Designing a minibinder against citrate lyase acyl carrier protein

A tryptophan near the end of the chain is the most distinctive residue of this site on bacterial citrate lyase acyl carrier protein. The site also includes a helical stretch bearing two cysteines, two arginines and a phenylalanine, along with several loops. All structures and changes in binding described here are computed, not measured.

Target sequence: MEILNNAIAGTLESSDAQVQVFPQKGELNIHVESSVMNQYGRQIKLTAENTLKQLGVTEGKLIIIDKGALECTLKARIECAVFRSCGQSETNIPWEVL

Starting binder, 87 residues: NRPVREIKKAIKFLIKMLKKSNIPEAKKAIKFLKKIKVSKNVKKQKKLVSKMMLIVDLLFAPKLSKSKTRKLIKKFEKVAKKAIKAN

Predicted complex (target, then binder):
């Protein structure tokens, strides 16, 4: 999948994460800000990298502002932001491979 | 048990999000969520919960049609039923 447009998913509420995605050529850039950065920043970035790898995303910029999201919440926010950004219909989501 | 606590928290978060949606069709989906017992098959339940998180996020899309909303709710119910059976 390809990040073609700016998109956003999630909120800045407690136990949530906001994920913004932007088109960017030539590289994949993941910026993480977290209320628990010292303790979980590496895990947050790993979750983002693994989710993007699963989606086949190799280029773009992500800005993740984490307020203590669960791993499954963060994964879903990244997936949603990417789907919104690539021009795919919500009805054409590859549920079987997710 | 940390994985069990995470799944329980995720189910509570899903219920909160569906209530915030104010989608009448989501009431049945909330009832299915409440039936999920966190089980021995944590990997399968975690995967199913992650799919449900994505569906709820898509339900908050602006200008979502009634048809797309119903399709997403039906998908949510199917995944929730699988999560109940994963016990």
């Amino acid at each position: 999948m390809e990040i073609l447009n700016n998109a956003i998913a999630g909120t800045l509420e407690s136990s949530d994460a906001q994920v913004q995605v932007f088109p960017q050529k030539g590289e994949l850039n993941i910026h993480v800000e977290s209320s628990v950065m010292n303790q979980y920043g590496r895990q947050i970035k790993l979750t983002a990298e693994n989710t993007l790898k699963q989606l086949g995303v190799t280029e773009g910029k992500l800005i993740i502002i984490d307020k203590g999201a669960l791993e499954c919440t963060l994964k879903a926010r990244i997936e949603c932001a990417v789907f919104r950004s690539c021009g795919q219909s919500e009805t054409n989501i590859p549920w079987e491979v997710l | 048990n940390r994985p069990v606590r995470e799944i329980k928290k995720a189910i509570k978060f899903l219920i909160k999000m569906l209530k915030k949606s104010n989608i009448p069709e989501a009431k049945k989906a909330i009832k299915f969520l409440k039936k999920i017992k966190v089980s021995k098959n944590v990997k399968k339940q975690k995967k199913l919960v992650s799919k449900m998180m994505l569906i709820v996020d898509l339900l908050f899309a602006p200008k979502l049609s009634k048809s797309k909303t119903r399709k997403l709710i039906k998908k949510f119910e199917k995944v929730a039923k699988k999560a109940i059976k994963a016990n």

The starting binder meets the target mainly through helix 3. Its L54 rests against target E79, C80, F83 and W95, its D57 forms salt bridges with target R77 and R84, and its L58 lies against target E90, I93 and W95. Each candidate is made from, and compared with, the best design so far, called the reference.

The first candidate carries L54F and D57E, changing the helix 3 leucine beside target F83 and the aspartate that pairs with the target arginines. With these mutations, the binder is predicted to grip the target better. F54 keeps the leucine's contacts and adds target I93 and L98, while E57 keeps both salt bridges and reaches target A9 and the G10 backbone. Longer reach may help in this pose, though neither mutation can be credited alone. Both enter the reference.

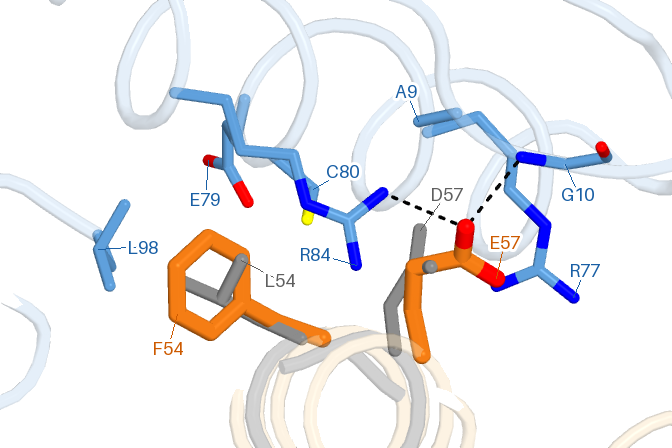
L54F and D57E beside target A9, G10, R77, E79, C80, R84 and L98, with old side chains gray, new ones orange and target residues blue. Dashes in these pictures mark polar contacts in a single prediction; some don't hold up in repeat predictions, and the text doesn't count them.

E57R reverses the charge facing target R77 and R84, and K68Y replaces a helix 4 lysine paired with target E90. Against the reference, this variant is expected to bind far more weakly, and it is dropped. It cannot be placed reliably on the target. A likely cause is repulsion between the new arginine and the target's pair, although the tyrosine may contribute.

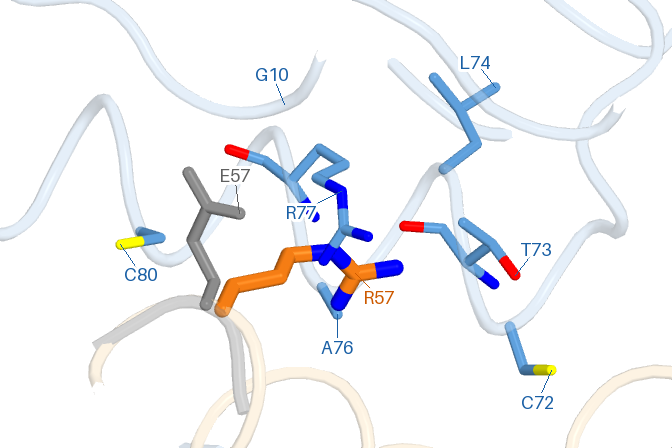
E57R laid onto the earlier design's pose, near target G10, A76, R77 and C80.

K9I changes a helix 1 lysine that grazes target L70, and K75N a helix 4 lysine lying against target W95. The predicted verdict is neutral, so the reference stays. I9 settles against target L70, while N75 only brushes target W95 and L98. Other contacts around that tryptophan are reshuffled, and the gains and losses may cancel.

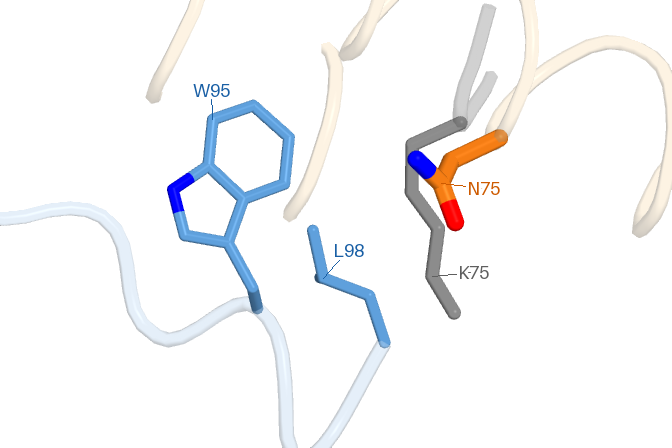
K75N beside target W95 and L98.

E6N replaces a helix 1 glutamate touching target L70 near the like-charged E71, and F54M replaces the ring lying among target E79, C80, F83, I93, W95 and L98. Modelled engagement of the target wanes, and neither mutation is kept. N6 still touches target L70, but M54 retains only target E79 and L98. A flexible methionine may fill this spot less well, though its effect is not isolated.

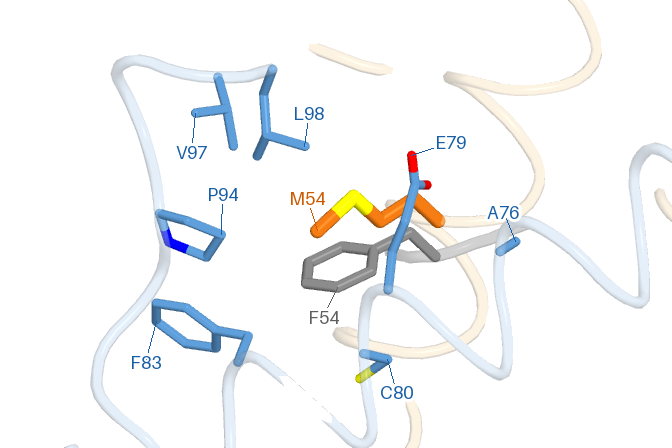
F54M among target E79, C80, F83 and L98.

K68R exchanges the lysine paired with target E90 for another basic residue. It is predicted to leave complex formation essentially unaffected and is not adopted. R68 keeps the salt bridge and also leans on that glutamate, suggesting that either positive side chain does the same job.

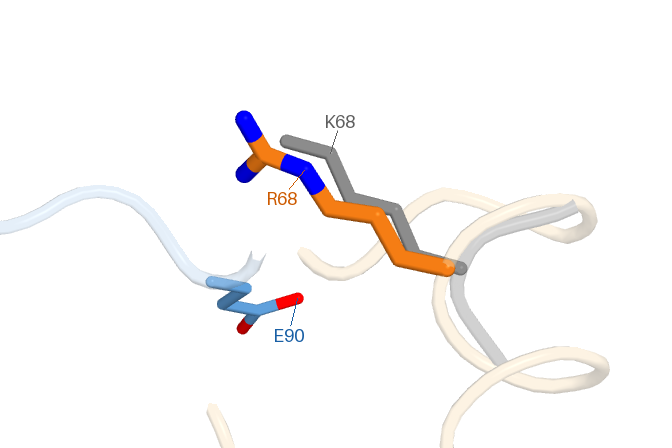
K68R beside target E90.

M17E and A61E introduce acids where helix 1 skims target R77 and helix 3 skims target R84 and E90. With both, the binder is expected to grip about as well as the reference, which stays in place. E61 gains a salt bridge to target R84 but sits near target E90, and E17 lands near target E13. Repulsion between acids plausibly offsets the new attraction.

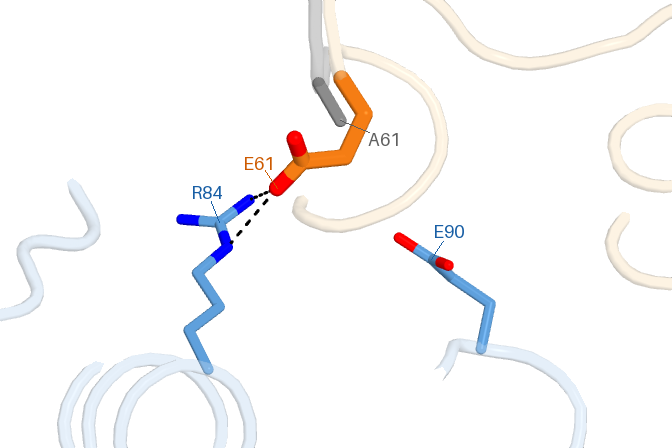
A61E beside target R84 and E90.

E57D shortens the acid at the target arginines, while L58M replaces a leucine touching target C80, F83 and I93. Compared with the reference, the variant is predicted to bind more weakly and is set aside. D57 keeps both salt bridges but loses target A9 and G10, and M58 trades target C80 and I93 for E90. Poorer nonpolar packing at binder position 58 may be responsible, but the two effects cannot be separated.

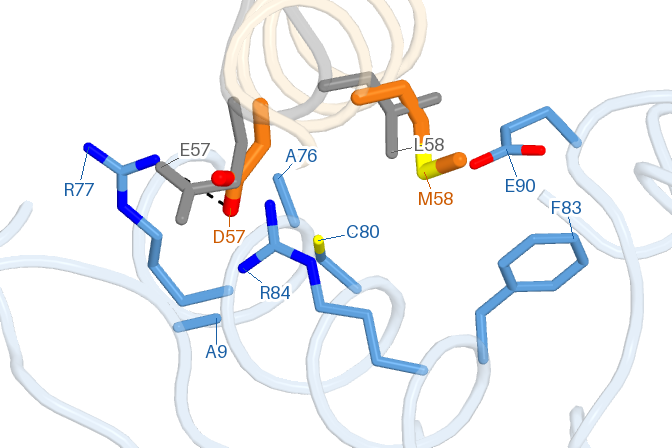
E57D and L58M near target A9, R77, C80, F83, R84 and E90.

F54H and L58H put histidines in place of the two helix 3 residues covering target C80, F83 and I93. The computed verdict is a large loss, and both are discarded. No dependable pose emerges to show new contacts. Polar imidazole rings are probably a poor match for this largely nonpolar patch.

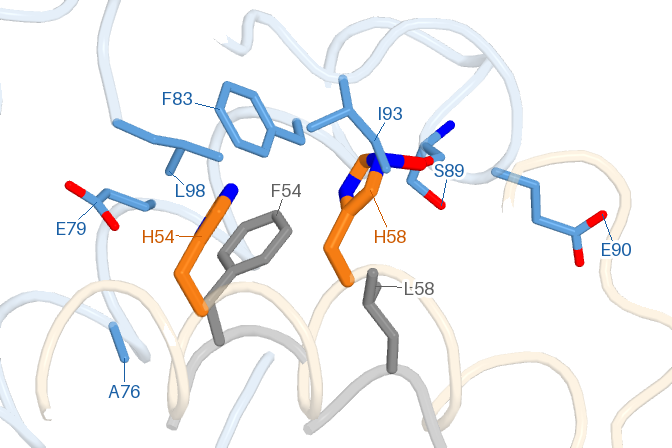
F54H and L58H with target E79, F83, E90, I93 and L98.

K9T alters the lysine at the edge of target L70, together with K68R at the salt bridge to target E90. Predicted engagement persists about unchanged, and the reference is retained. T9 contacts target L70, and R68 adds a hydrogen bond to the target E90 backbone. These contacts may be too exposed to water to add much.

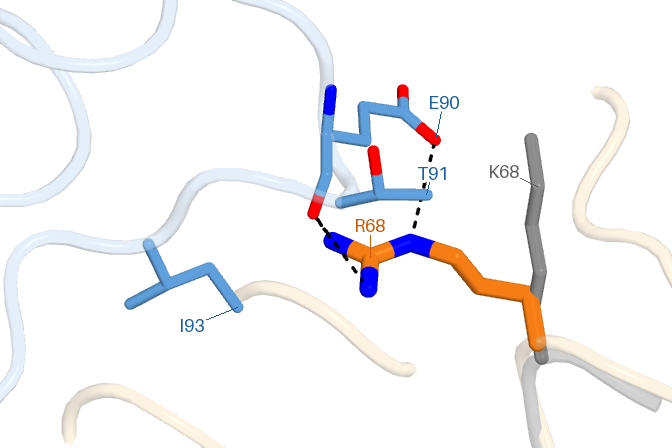
K68R near target E90, T91 and I93.

R2E changes a helix 1 arginine with no lasting target contact, and L58P changes the leucine against target C80, F83 and I93. The pair is predicted to strongly disfavor complex formation and is rejected. The bound arrangement is too uncertain to read. Proline is the likelier cause, since it removes the leucine's bulk and lacks the backbone hydrogen bond donor that a helix uses.

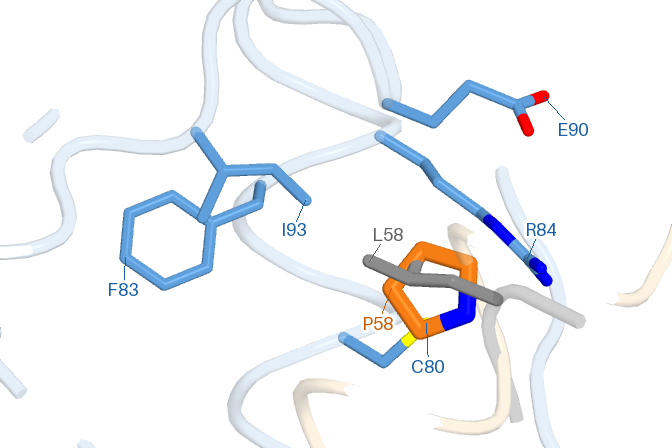
L58P with target C80, F83, R84, E90 and I93.

M53I replaces a helix 3 methionine resting on target T73 and A76. With this mutation alone, the binder grips the target better in the prediction. I53 keeps both contacts and adds target C72, while binder F13 picks up target T73 and binder L72 picks up target W95. A compact, branched side chain probably fits this face of the target helix more snugly. M53I joins the reference.

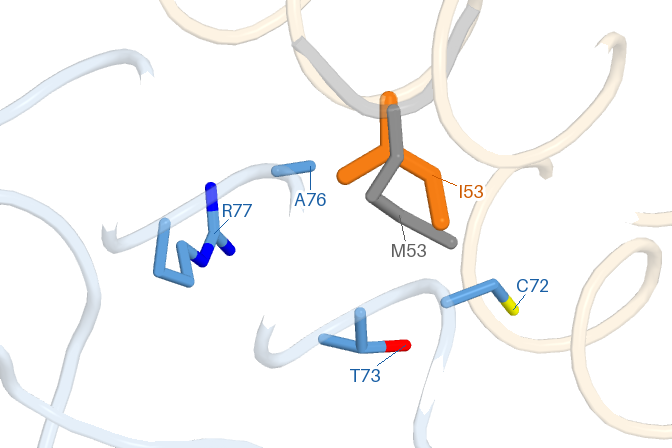
M53I against target C72, T73, A76 and R77.

E6Q removes the charge from the helix 1 glutamate touching target L70. Variant and reference are expected to bind about equally, so the glutamate stays. Q6 makes the same contact, which suggests that charge matters little here.

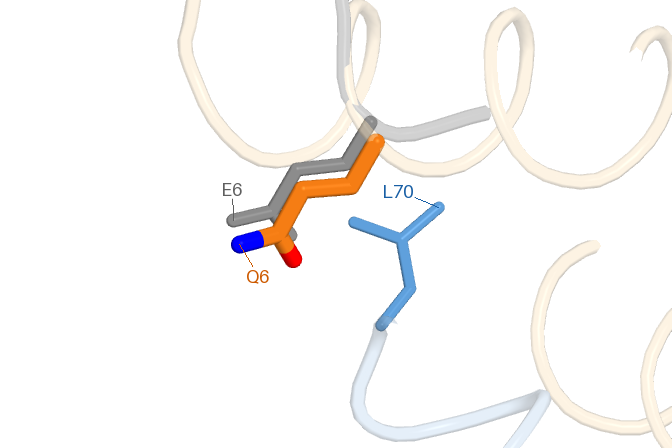
E6Q beside target L70.

E6Q is then paired with F54Y, which adds a hydroxyl to the ring lying against target F83, W95 and their neighbors. The predicted verdict is a loss, and the pair is not kept. Q6 still touches target L70, but Y54 loses target F83 and W95, and binder L58 also parts from target F83. Since E6Q alone is neutral, the tyrosine is the probable cause, perhaps because its hydroxyl is hard to accommodate among nonpolar groups.

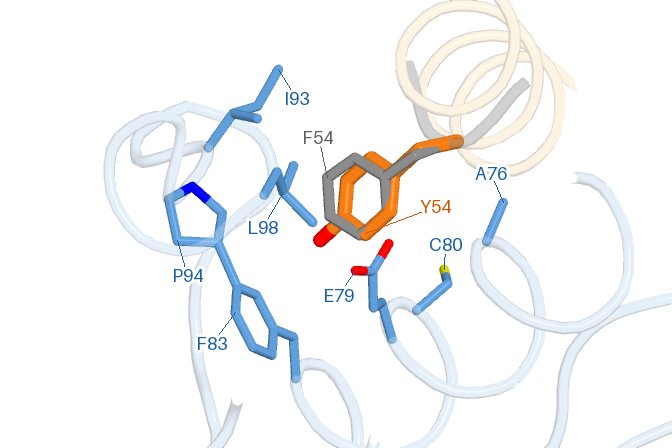
F54Y among target E79, C80, F83, I93 and L98.

V49I and K63Y change two helix 3 residues, neither in steady contact with the target. Modelled engagement intensifies, and both enter the reference. I49 only grazes target C72 and Y63 has no regular partner, but the pose shifts. Binder A29 and F32 in helix 2 now meet target W95, and binder K51 hydrogen bonds to the target L98 backbone. Helix 1 gives up contacts with target E13, D16 and T73. The new seating may explain the gain, but the mutated residues' own contacts do not explain the shift.

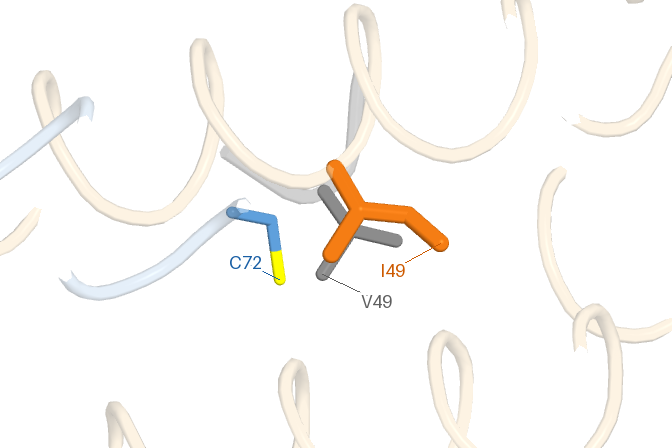
V49I beside target C72.

I49S puts a small polar residue in place of the isoleucine skimming target C72. It is predicted to disfavor complex formation, so the isoleucine stays. S49 actually makes fuller contact with target C72, and binder E25 gains a hydrogen bond to the target T91 backbone, so the contacts do not account for the loss. Serine may support the binder's helix or core less well.

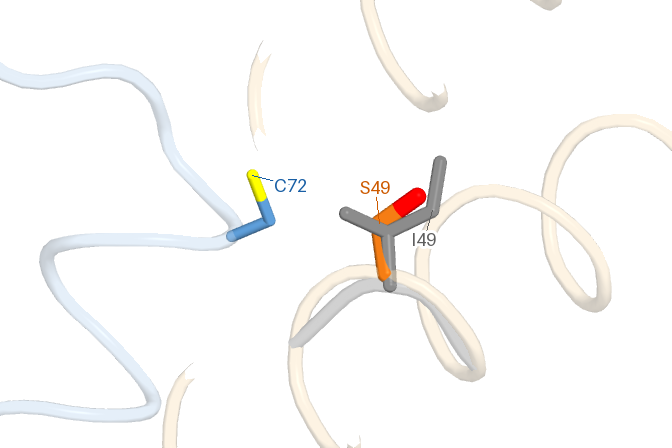
I49S beside target C72.

F54L and E57D restore two starting residues. In the current reference, F54 touches target E79, C80 and L98, and E57 bridges target R77 and R84. With the reversions, the binder is predicted to grip the target better, and both are kept. L54 holds the ring's contacts and D57 both salt bridges, while binder L58 gains target C80 and S89 and binder F32 gains target L98. Shorter side chains may let the shifted binder settle closer, so the preferred size of this pair seems to depend on the pose.

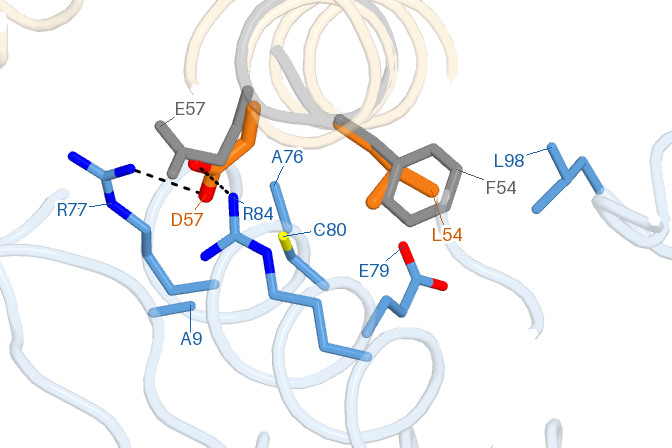
F54L and E57D near target A9, A76, R77, E79, C80, R84 and L98.

This candidate is the best overall and is predicted to bind far better than the start. It carries V49I, M53I and K63Y.

Final sequence: NRPVREIKKAIKFLIKMLKKSNIPEAKKAIKFLKKIKVSKNVKKQKKLISKMILIVDLLFAPYLSKSKTRKLIKKFEKVAKKAIKAN

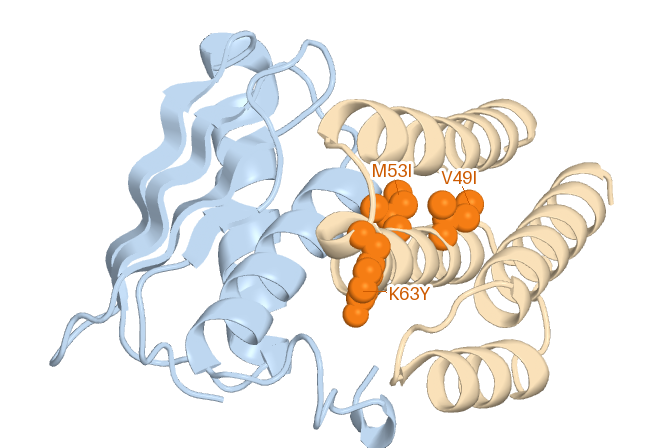
The whole final complex, with the target pale blue, the binder pale orange and the side chains that differ from the start as orange spheres.

The predictions favor a binder whose helix 3 carries the interface. It offers an acid at position 57 to target R77 and R84, nonpolar side chains at 54 and 58 to the patch around target C80, F83 and L98, and isoleucine at 53 to target C72 and A76. In the final pose, binder L54 with D57 is preferred to the longer pair, and leucine remains the choice at 58. Isoleucine is favored over serine at binder position 49, while the separate contribution of Y63 is unknown. Around this center, binder A29 and F32 cover target W95, binder K46 pairs with target E71, and binder R70 pairs with target D16.

The predictions argue against a positive charge at binder position 57, polar rings or methionine at 54 and 58, and proline at 58, although these warnings come from paired mutations. Added contacts at binder positions 9, 61 and 68 bring no clear predicted benefit.